Nanobody mutations at the surface of Anaerococcus ATP synthase subunit E

The surface this nanobody covers on subunit E of Anaerococcus ATP synthase consists of two helical stretches, which mix hydrophobic and charged side chains, and a neighbouring acidic loop.

Target sequence: MLDLEAKISSFRKMVWDEEKEKSENELYSSTEENSKLIEDKKSNLENDLETSVRDRKTFAEMRKNENVSKKEFESKNSLYLYKQYLLDDLNNKIIEKLVTYTDSDEYKNNLESNIKKSIEELNLCSEAVIVGVREKDKDLLNFPNVEVIEDDYIGGYIISDLNHEFRYNYTFLNKLKDKKYEVGKKLNQLLESESFNESKN

Starting nanobody: EVQLVESGGGLVQAGGSLGLSCSASGLFYNAISMGWYRQAPGKQREFVARIIGYRKTYYADTVKGRFTISRDNAKNTVYLQMNSLKPEDTAVYYCSSRNLFFNTYWGQGTLVTVSS

Modelled complex:
Amino acid sequence: MLDLEAKISSFRKMVWDEEKEKSENELYSSTEENSKLIEDKKSNLENDLETSVRDRKTFAEMRKNENVSKKEFESKNSLYLYKQYLLDDLNNKIIEKLVTYTDSDEYKNNLESNIKKSIEELNLCSEAVIVGVREKDKDLLNFPNVEVIEDDYIGGYIISDLNHEFRYNYTFLNKLKDKKYEVGKKLNQLLESESFNESKN
Amino acid sequence: EVQLVESGGGLVQAGGSLGLSCSASGLFYNAISMGWYRQAPGKQREFVARIIGYRKTYYADTVKGRFTISRDNAKNTVYLQMNSLKPEDTAVYYCSSRNLFFNTYWGQGTLVTVSS
Repeated sequence: MLDLEAKISSFRKMVWDEEKEKSENELYSSTEENSKLIEDKKSNLENDLETSVRDRKTFAEMRKNENVSKKEFESKNSLYLYKQYLLDDLNNKIIEKLVTYTDSDEYKNNLESNIKKSIEELNLCSEAVIVGVREKDKDLLNFPNVEVIEDDYIGGYIISDLNHEFRYNYTFLNKLKDKKYEVGKKLNQLLESESFNESKN
Repeated sequence: EVQLVESGGGLVQAGGSLGLSCSASGLFYNAISMGWYRQAPGKQREFVARIIGYRKTYYADTVKGRFTISRDNAKNTVYLQMNSLKPEDTAVYYCSSRNLFFNTYWGQGTLVTVSS
């Protein structure tokens, strides 16, 4: 396989350690229960990453034994494409885990209380906000103003005022966007000797 | 740049089956979801099916049990298998893809005609 597998393994550990340190804006209203749920999901995602890296390492060894005759012209484009493939694969695996989590009793039983905690921490009342959730999550809630958000948000909720002057995004998609930025940044740092501009995303 | 190309549309008898496919091309494709919408003449575009990630699927009530969406991880291709087709399924079918930033890309559509 490509010589990148060892760098990718180091990248995985670096990204995971920094993500654990980044604790701002607890995704479910800064409660310890929400923080634990997020940490549990992060641990599951780390296991998926380890499996992906192991598979790539095995592939790299097979290519090495064939005395990879692919030209170094596959070169910078191949590295860039391989990085994008890894990021896309990781994101899709995370999405699958998060969607599965939204089918769990743990998610369903805690959703309403987490929303209530978030509203209270914002110094608002239930009558003054619109709670946005996926259509399938509406039946779990008893709030005066509920709107449907797209399934592409994966799960969680959005709290906005009745006049749409402010919006607080507690969805799993928002959590994933934060992680993807940090993962992309760390992967670029791992490959720093090869110029690659993550700002292009 | 991402481009979506649908194929597989055509004329089919009621009760028949038809498979659609949609290939995404581009150097930096990173869809979080892919899906199918349809638009019958004189009507608004309506949701048919969506796949989020690699395996989580969603369907409109009107097609549940008859249509199946799937995605080929290696080919950036999404498929729609349509069984037990009805004349009401006649429409232009559009492939869609959405990335992490909610940028949505659409194909040009493929016509499916179900004759009675």

All structures and binding effects here are computed; none is measured. Numbering is sequential along each chain, with no antibody scheme. Mutations are always in the binder, and each variant is made from the best design so far.

1. Against the starting design, F28L with Y29I and Y58Q likely loses on binding. Originally, binder Phe28 rests on target Tyr80, binder Tyr29 grazes target Asp88, and binder Tyr58 lies against target Asp151. The variant has no reliable modelled pose, so any of these aromatic losses could be responsible.

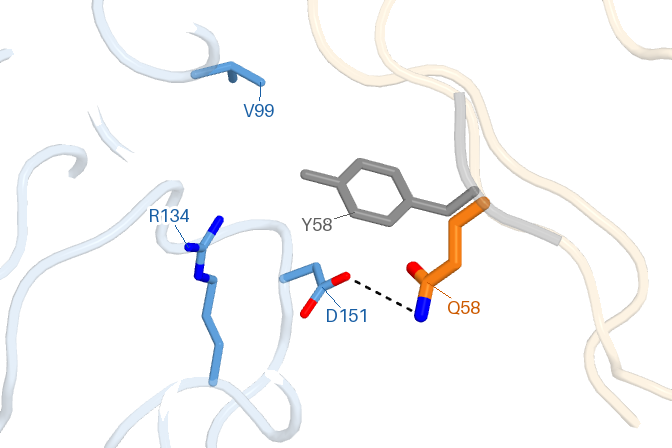
Y58Q near target Val99, Arg134 and Asp151, with the old side chain gray, the new one orange and target residues blue. The close-ups each come from a single predicted structure, whose polar contacts are dashed; the text counts only contacts that most of the models share.

2. Next to the starting design, the L27S, Y54F, L100K variant is predicted to bind worse. Y54F removes the CDR2 hydroxyl that hydrogen-bonds to target Asp89, while L100K puts a positive charge where CDR3 meets target Leu176 and Lys180. Either could hurt, but the variant cannot be placed with confidence.

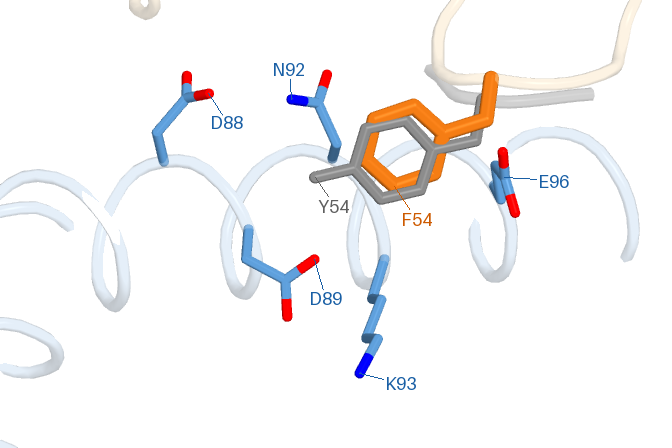
Y54F among target Asp89, Asn92 and Glu96.

3. What Y29F, R98E and L100I do to predicted binding is weaken it. Binder Arg98, in CDR3, forms salt bridges with target Glu150 and Asp152, which should repel a glutamate. That is a plausible cause, though the new pose is uncertain and the other mutations may contribute.

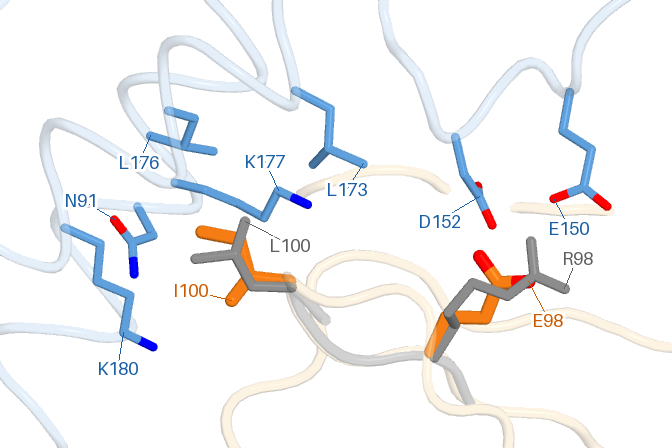
L100I and R98E overlaid on the earlier pose, with target Glu150, Asp152, Leu176 and Lys180.

4. For R98P alone, the prediction against the starting design comes back worse. No dependable pose emerges, but proline cannot pair with the target's acidic loop as arginine does, and it may also distort CDR3. The starting design stays.

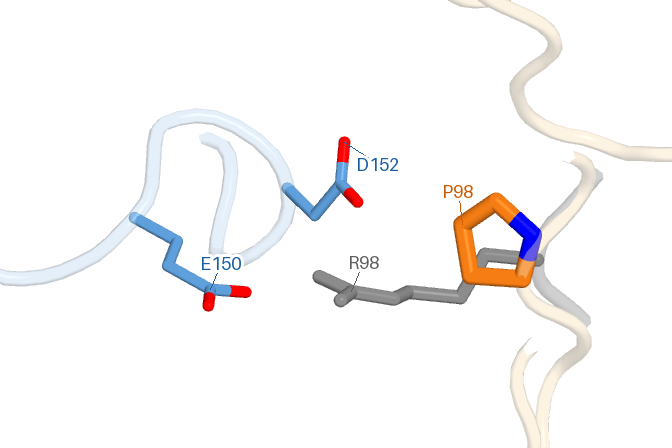
R98P overlaid on the earlier pose, beside target Glu150 and Asp152.

5. Variant I52L shows a large gain in predicted affinity. In CDR2, the isoleucine lies against target Asp151, whereas leucine reaches target Ile95 and Asp152. Binder Tyr54 also gains packing against target Asp89, and binder Phe102 against target Glu150. Leucine is the same size as isoleucine but branches farther from the backbone, so shape probably explains the gain. I52L is carried forward.

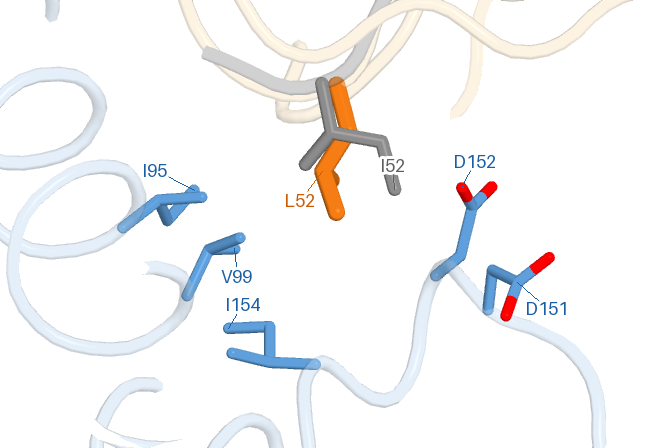
I52L among target Ile95, Asp151, Asp152 and Ile154.

6. F28L, N30Y and R98S, applied to this binder, are expected to yield a far looser one. Beforehand, binder Phe28 has no lasting contact, and binder Asn30 makes a backbone hydrogen bond with target Asp88. Losing the charge of binder Arg98 is a natural suspect, but without a trustworthy pose or separate tests, the cause stays open.

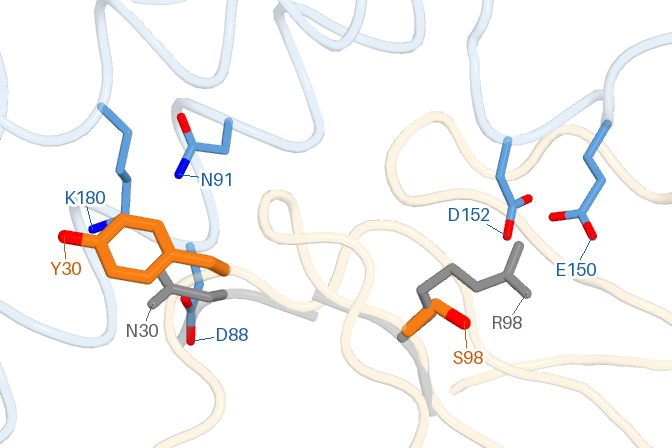
N30Y and R98S overlaid on the earlier pose, with target Asp88, Glu150, Asp152 and Lys180.

7. Against the best design so far, M34L with K56T and F102R likely wins on binding. In CDR3, binder Arg102 keeps the phenylalanine's packing against target Tyr153 and Leu173, while adding salt bridges to target Glu150 and Asp152 and a hydrogen bond to Tyr153. In CDR2, binder Thr56 still touches target Val99, hydrogen-bonds to target Glu96, and removes a positive charge near target Lys136. Binder Leu34 makes no stable contact. Both interface changes seem to improve the charge match, though neither is isolated. All three mutations are kept.

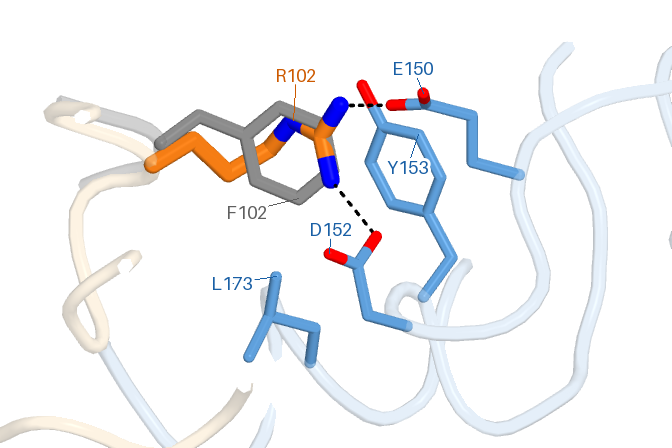
F102R with target Glu150, Asp152, Tyr153 and Leu173.

8. Next to the best design so far, the N30R, R50K, Y54K variant is predicted to bind far worse. Binder Arg30 sits near target Lys180, and binder Lys54 pairs with target Asp89 but approaches target Lys93. Binder Lys50 keeps the salt bridge to target Asp152 and loses the one to Glu150, while binder Arg102 loses its bridge to Asp152. Repulsion from the helices and a poorer hold on the loop may both count.

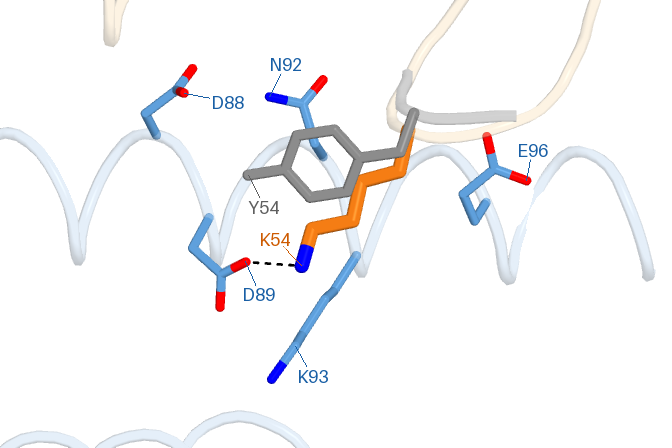
Y54K among target Asp89, Asn92, Lys93 and Glu96.

9. What R55E, Y58F and R102S do to modelled binding is weaken it. Binder Glu55 loses a backbone hydrogen bond with target Glu96 and brings a like charge close to it. Binder Ser102 gives up the arginine's contacts, while binder Phe58 still rests on target Asp151. The charge changes therefore look like the likelier causes.

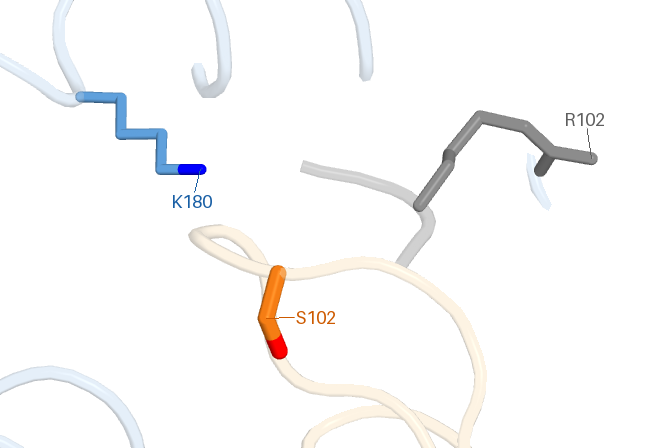
R102S with the old binder overlaid on the new pose, showing target Lys180.

10. For S33E, Y54H and R102W together, the prediction is far worse than for the best design so far. Binder Ser33, in CDR1, hydrogen-bonds to target Asp152, where glutamate would add bulk and a like charge. Tryptophan cannot replace the salt bridges of binder Arg102, and histidine may not reach target Asp89. These are inferences, since the variant finds no convincing pose.

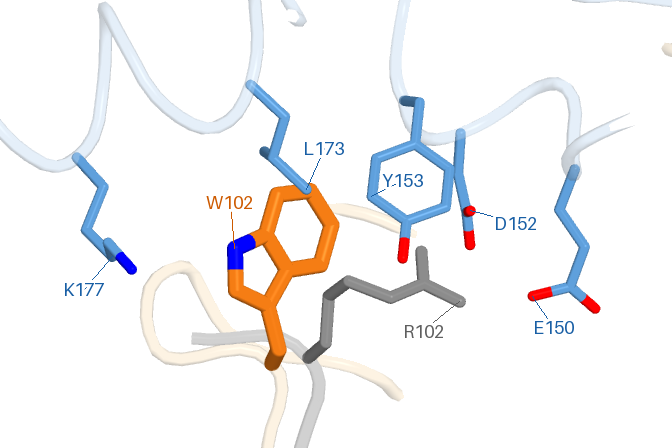
R102W overlaid on the earlier pose, with target Glu150, Asp152, Tyr153 and Leu173.

11. The L27F, L52F, F101Y variant shows a large loss in predicted affinity. Binder Phe27 gains contact with target Gln84, and binder Tyr101 keeps target Lys177 but leaves Lys180. Binder Phe52 picks up target Val99 and Asp151 while losing Ile154, and binder Ser33 loses its hydrogen bond to target Asp152. The larger ring at binder position 52 may disturb the fit against the loop, but this variant cannot separate the effects.

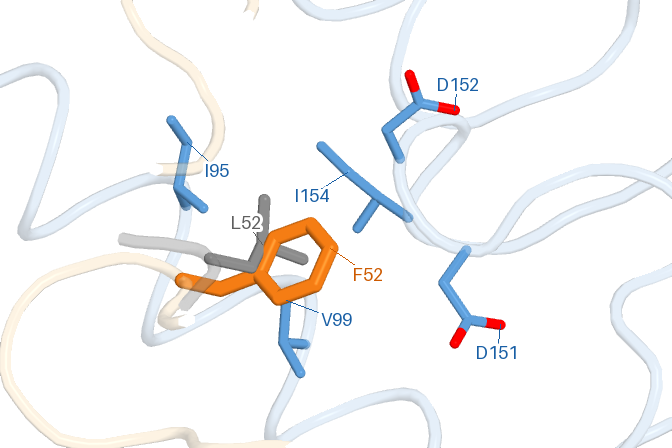
L52F among target Ile95, Val99, Asp151, Asp152 and Ile154.

12. I32V, L100F and N103E, applied to the best design so far, are expected to yield a tighter binder. Binder Phe100 retains the leucine's contacts with target Leu176, Lys177 and Lys180 and extends to target Asn91 and Leu173. Leucines and the carbon stems of lysines make a good bed for a ring, which may explain the gain. However, binder Val32 also withdraws from target Ile95 while keeping Leu173, and binder Asn30 gains a hydrogen bond to target Lys180. Binder Glu103 has no lasting contact. The credit belongs to the set, which is carried forward.

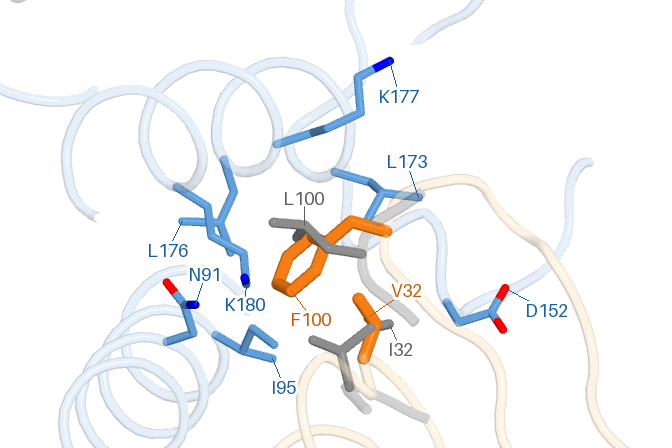
L100F and I32V with target Asn91, Ile95, Leu173, Leu176, Lys177 and Lys180.

13. Against the best design so far, R98S likely loses on binding by a wide margin. Serine only brushes target Asp152, where arginine bridges to both Asp152 and Glu150. Binder Arg50 also loses its salt bridge to target Glu150, and binder Ser33 its packing against Asp152. This single mutation suggests that binder Arg98 both holds the loop and supports its neighbours' contacts.

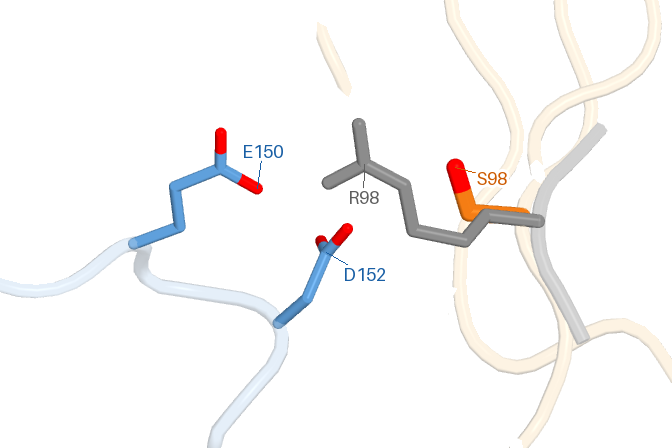
R98S beside target Glu150 and Asp152.

14. Next to the best design so far, the Y29N, N30D, R102V variant is predicted to bind far worse. Binder Asp30 gains a salt bridge with target Lys180, but binder Asn29 loses the tyrosine's contact with target Gln84. Binder Val102 merely touches target Tyr153, and binder Arg50 again parts from target Glu150. The new ion pair apparently cannot offset those losses.

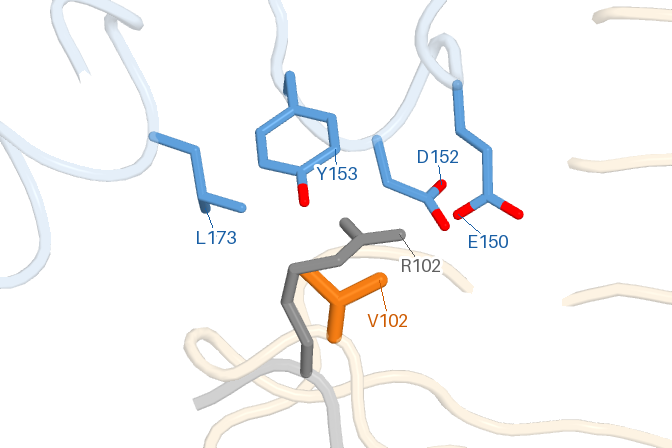
R102V with target Glu150, Asp152, Tyr153 and Leu173.

15. What L52F alone does to predicted binding is weaken it greatly. As in variant 11, the ring reaches target Val99 and Asp151 but leaves Ile154, and binder Ser33 loses its hold on target Asp152. A new salt bridge from binder Arg50 to target Asp151 does not rescue it. Phenylalanine seems too bulky here, making new contacts at the expense of better ones.

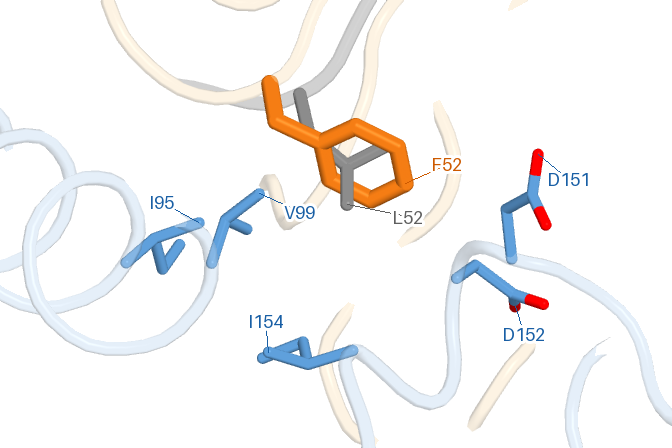
L52F beside target Ile95, Val99, Asp151, Asp152 and Ile154.

The best design overall is variant 12, carrying I32V, M34L, I52L, K56T, L100F, F102R and N103E. It is predicted to bind far better than the start, with moderate confidence in its modelled interface.

Final sequence: EVQLVESGGGLVQAGGSLGLSCSASGLFYNAVSLGWYRQAPGKQREFVARILGYRTTYYADTVKGRFTISRDNAKNTVYLQMNSLKPEDTAVYYCSSRNFFRETYWGQGTLVTVSS

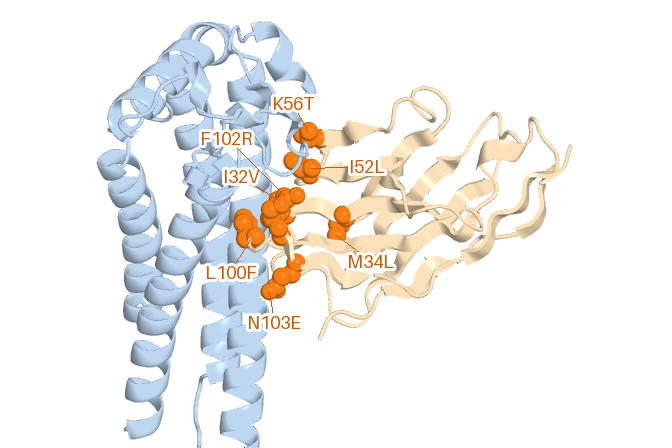
The final complex, with the target pale blue, the binder pale orange and side chains that differ from the start as orange spheres.

At the target's Glu150 and Asp152, the predictions favor arginines at binder positions 50, 98 and 102, with a small hydrogen-bonding serine at 33. Between target Ile95 and that loop, they favor leucine at binder position 52 over isoleucine or phenylalanine. Binder Arg98 and Leu52 have the firmest support, because single mutations test them.

On the helices, the evidence comes from combined mutations. It favors binder Phe100 against target Leu173 and Leu176, binder Tyr54 bonding to target Asp89, and binder Thr56 bonding to target Glu96. The predictions argue against removing the loop-facing arginines, enlarging binder position 52, or placing like charges beside target Lys93, Glu96, Asp152 and Lys180.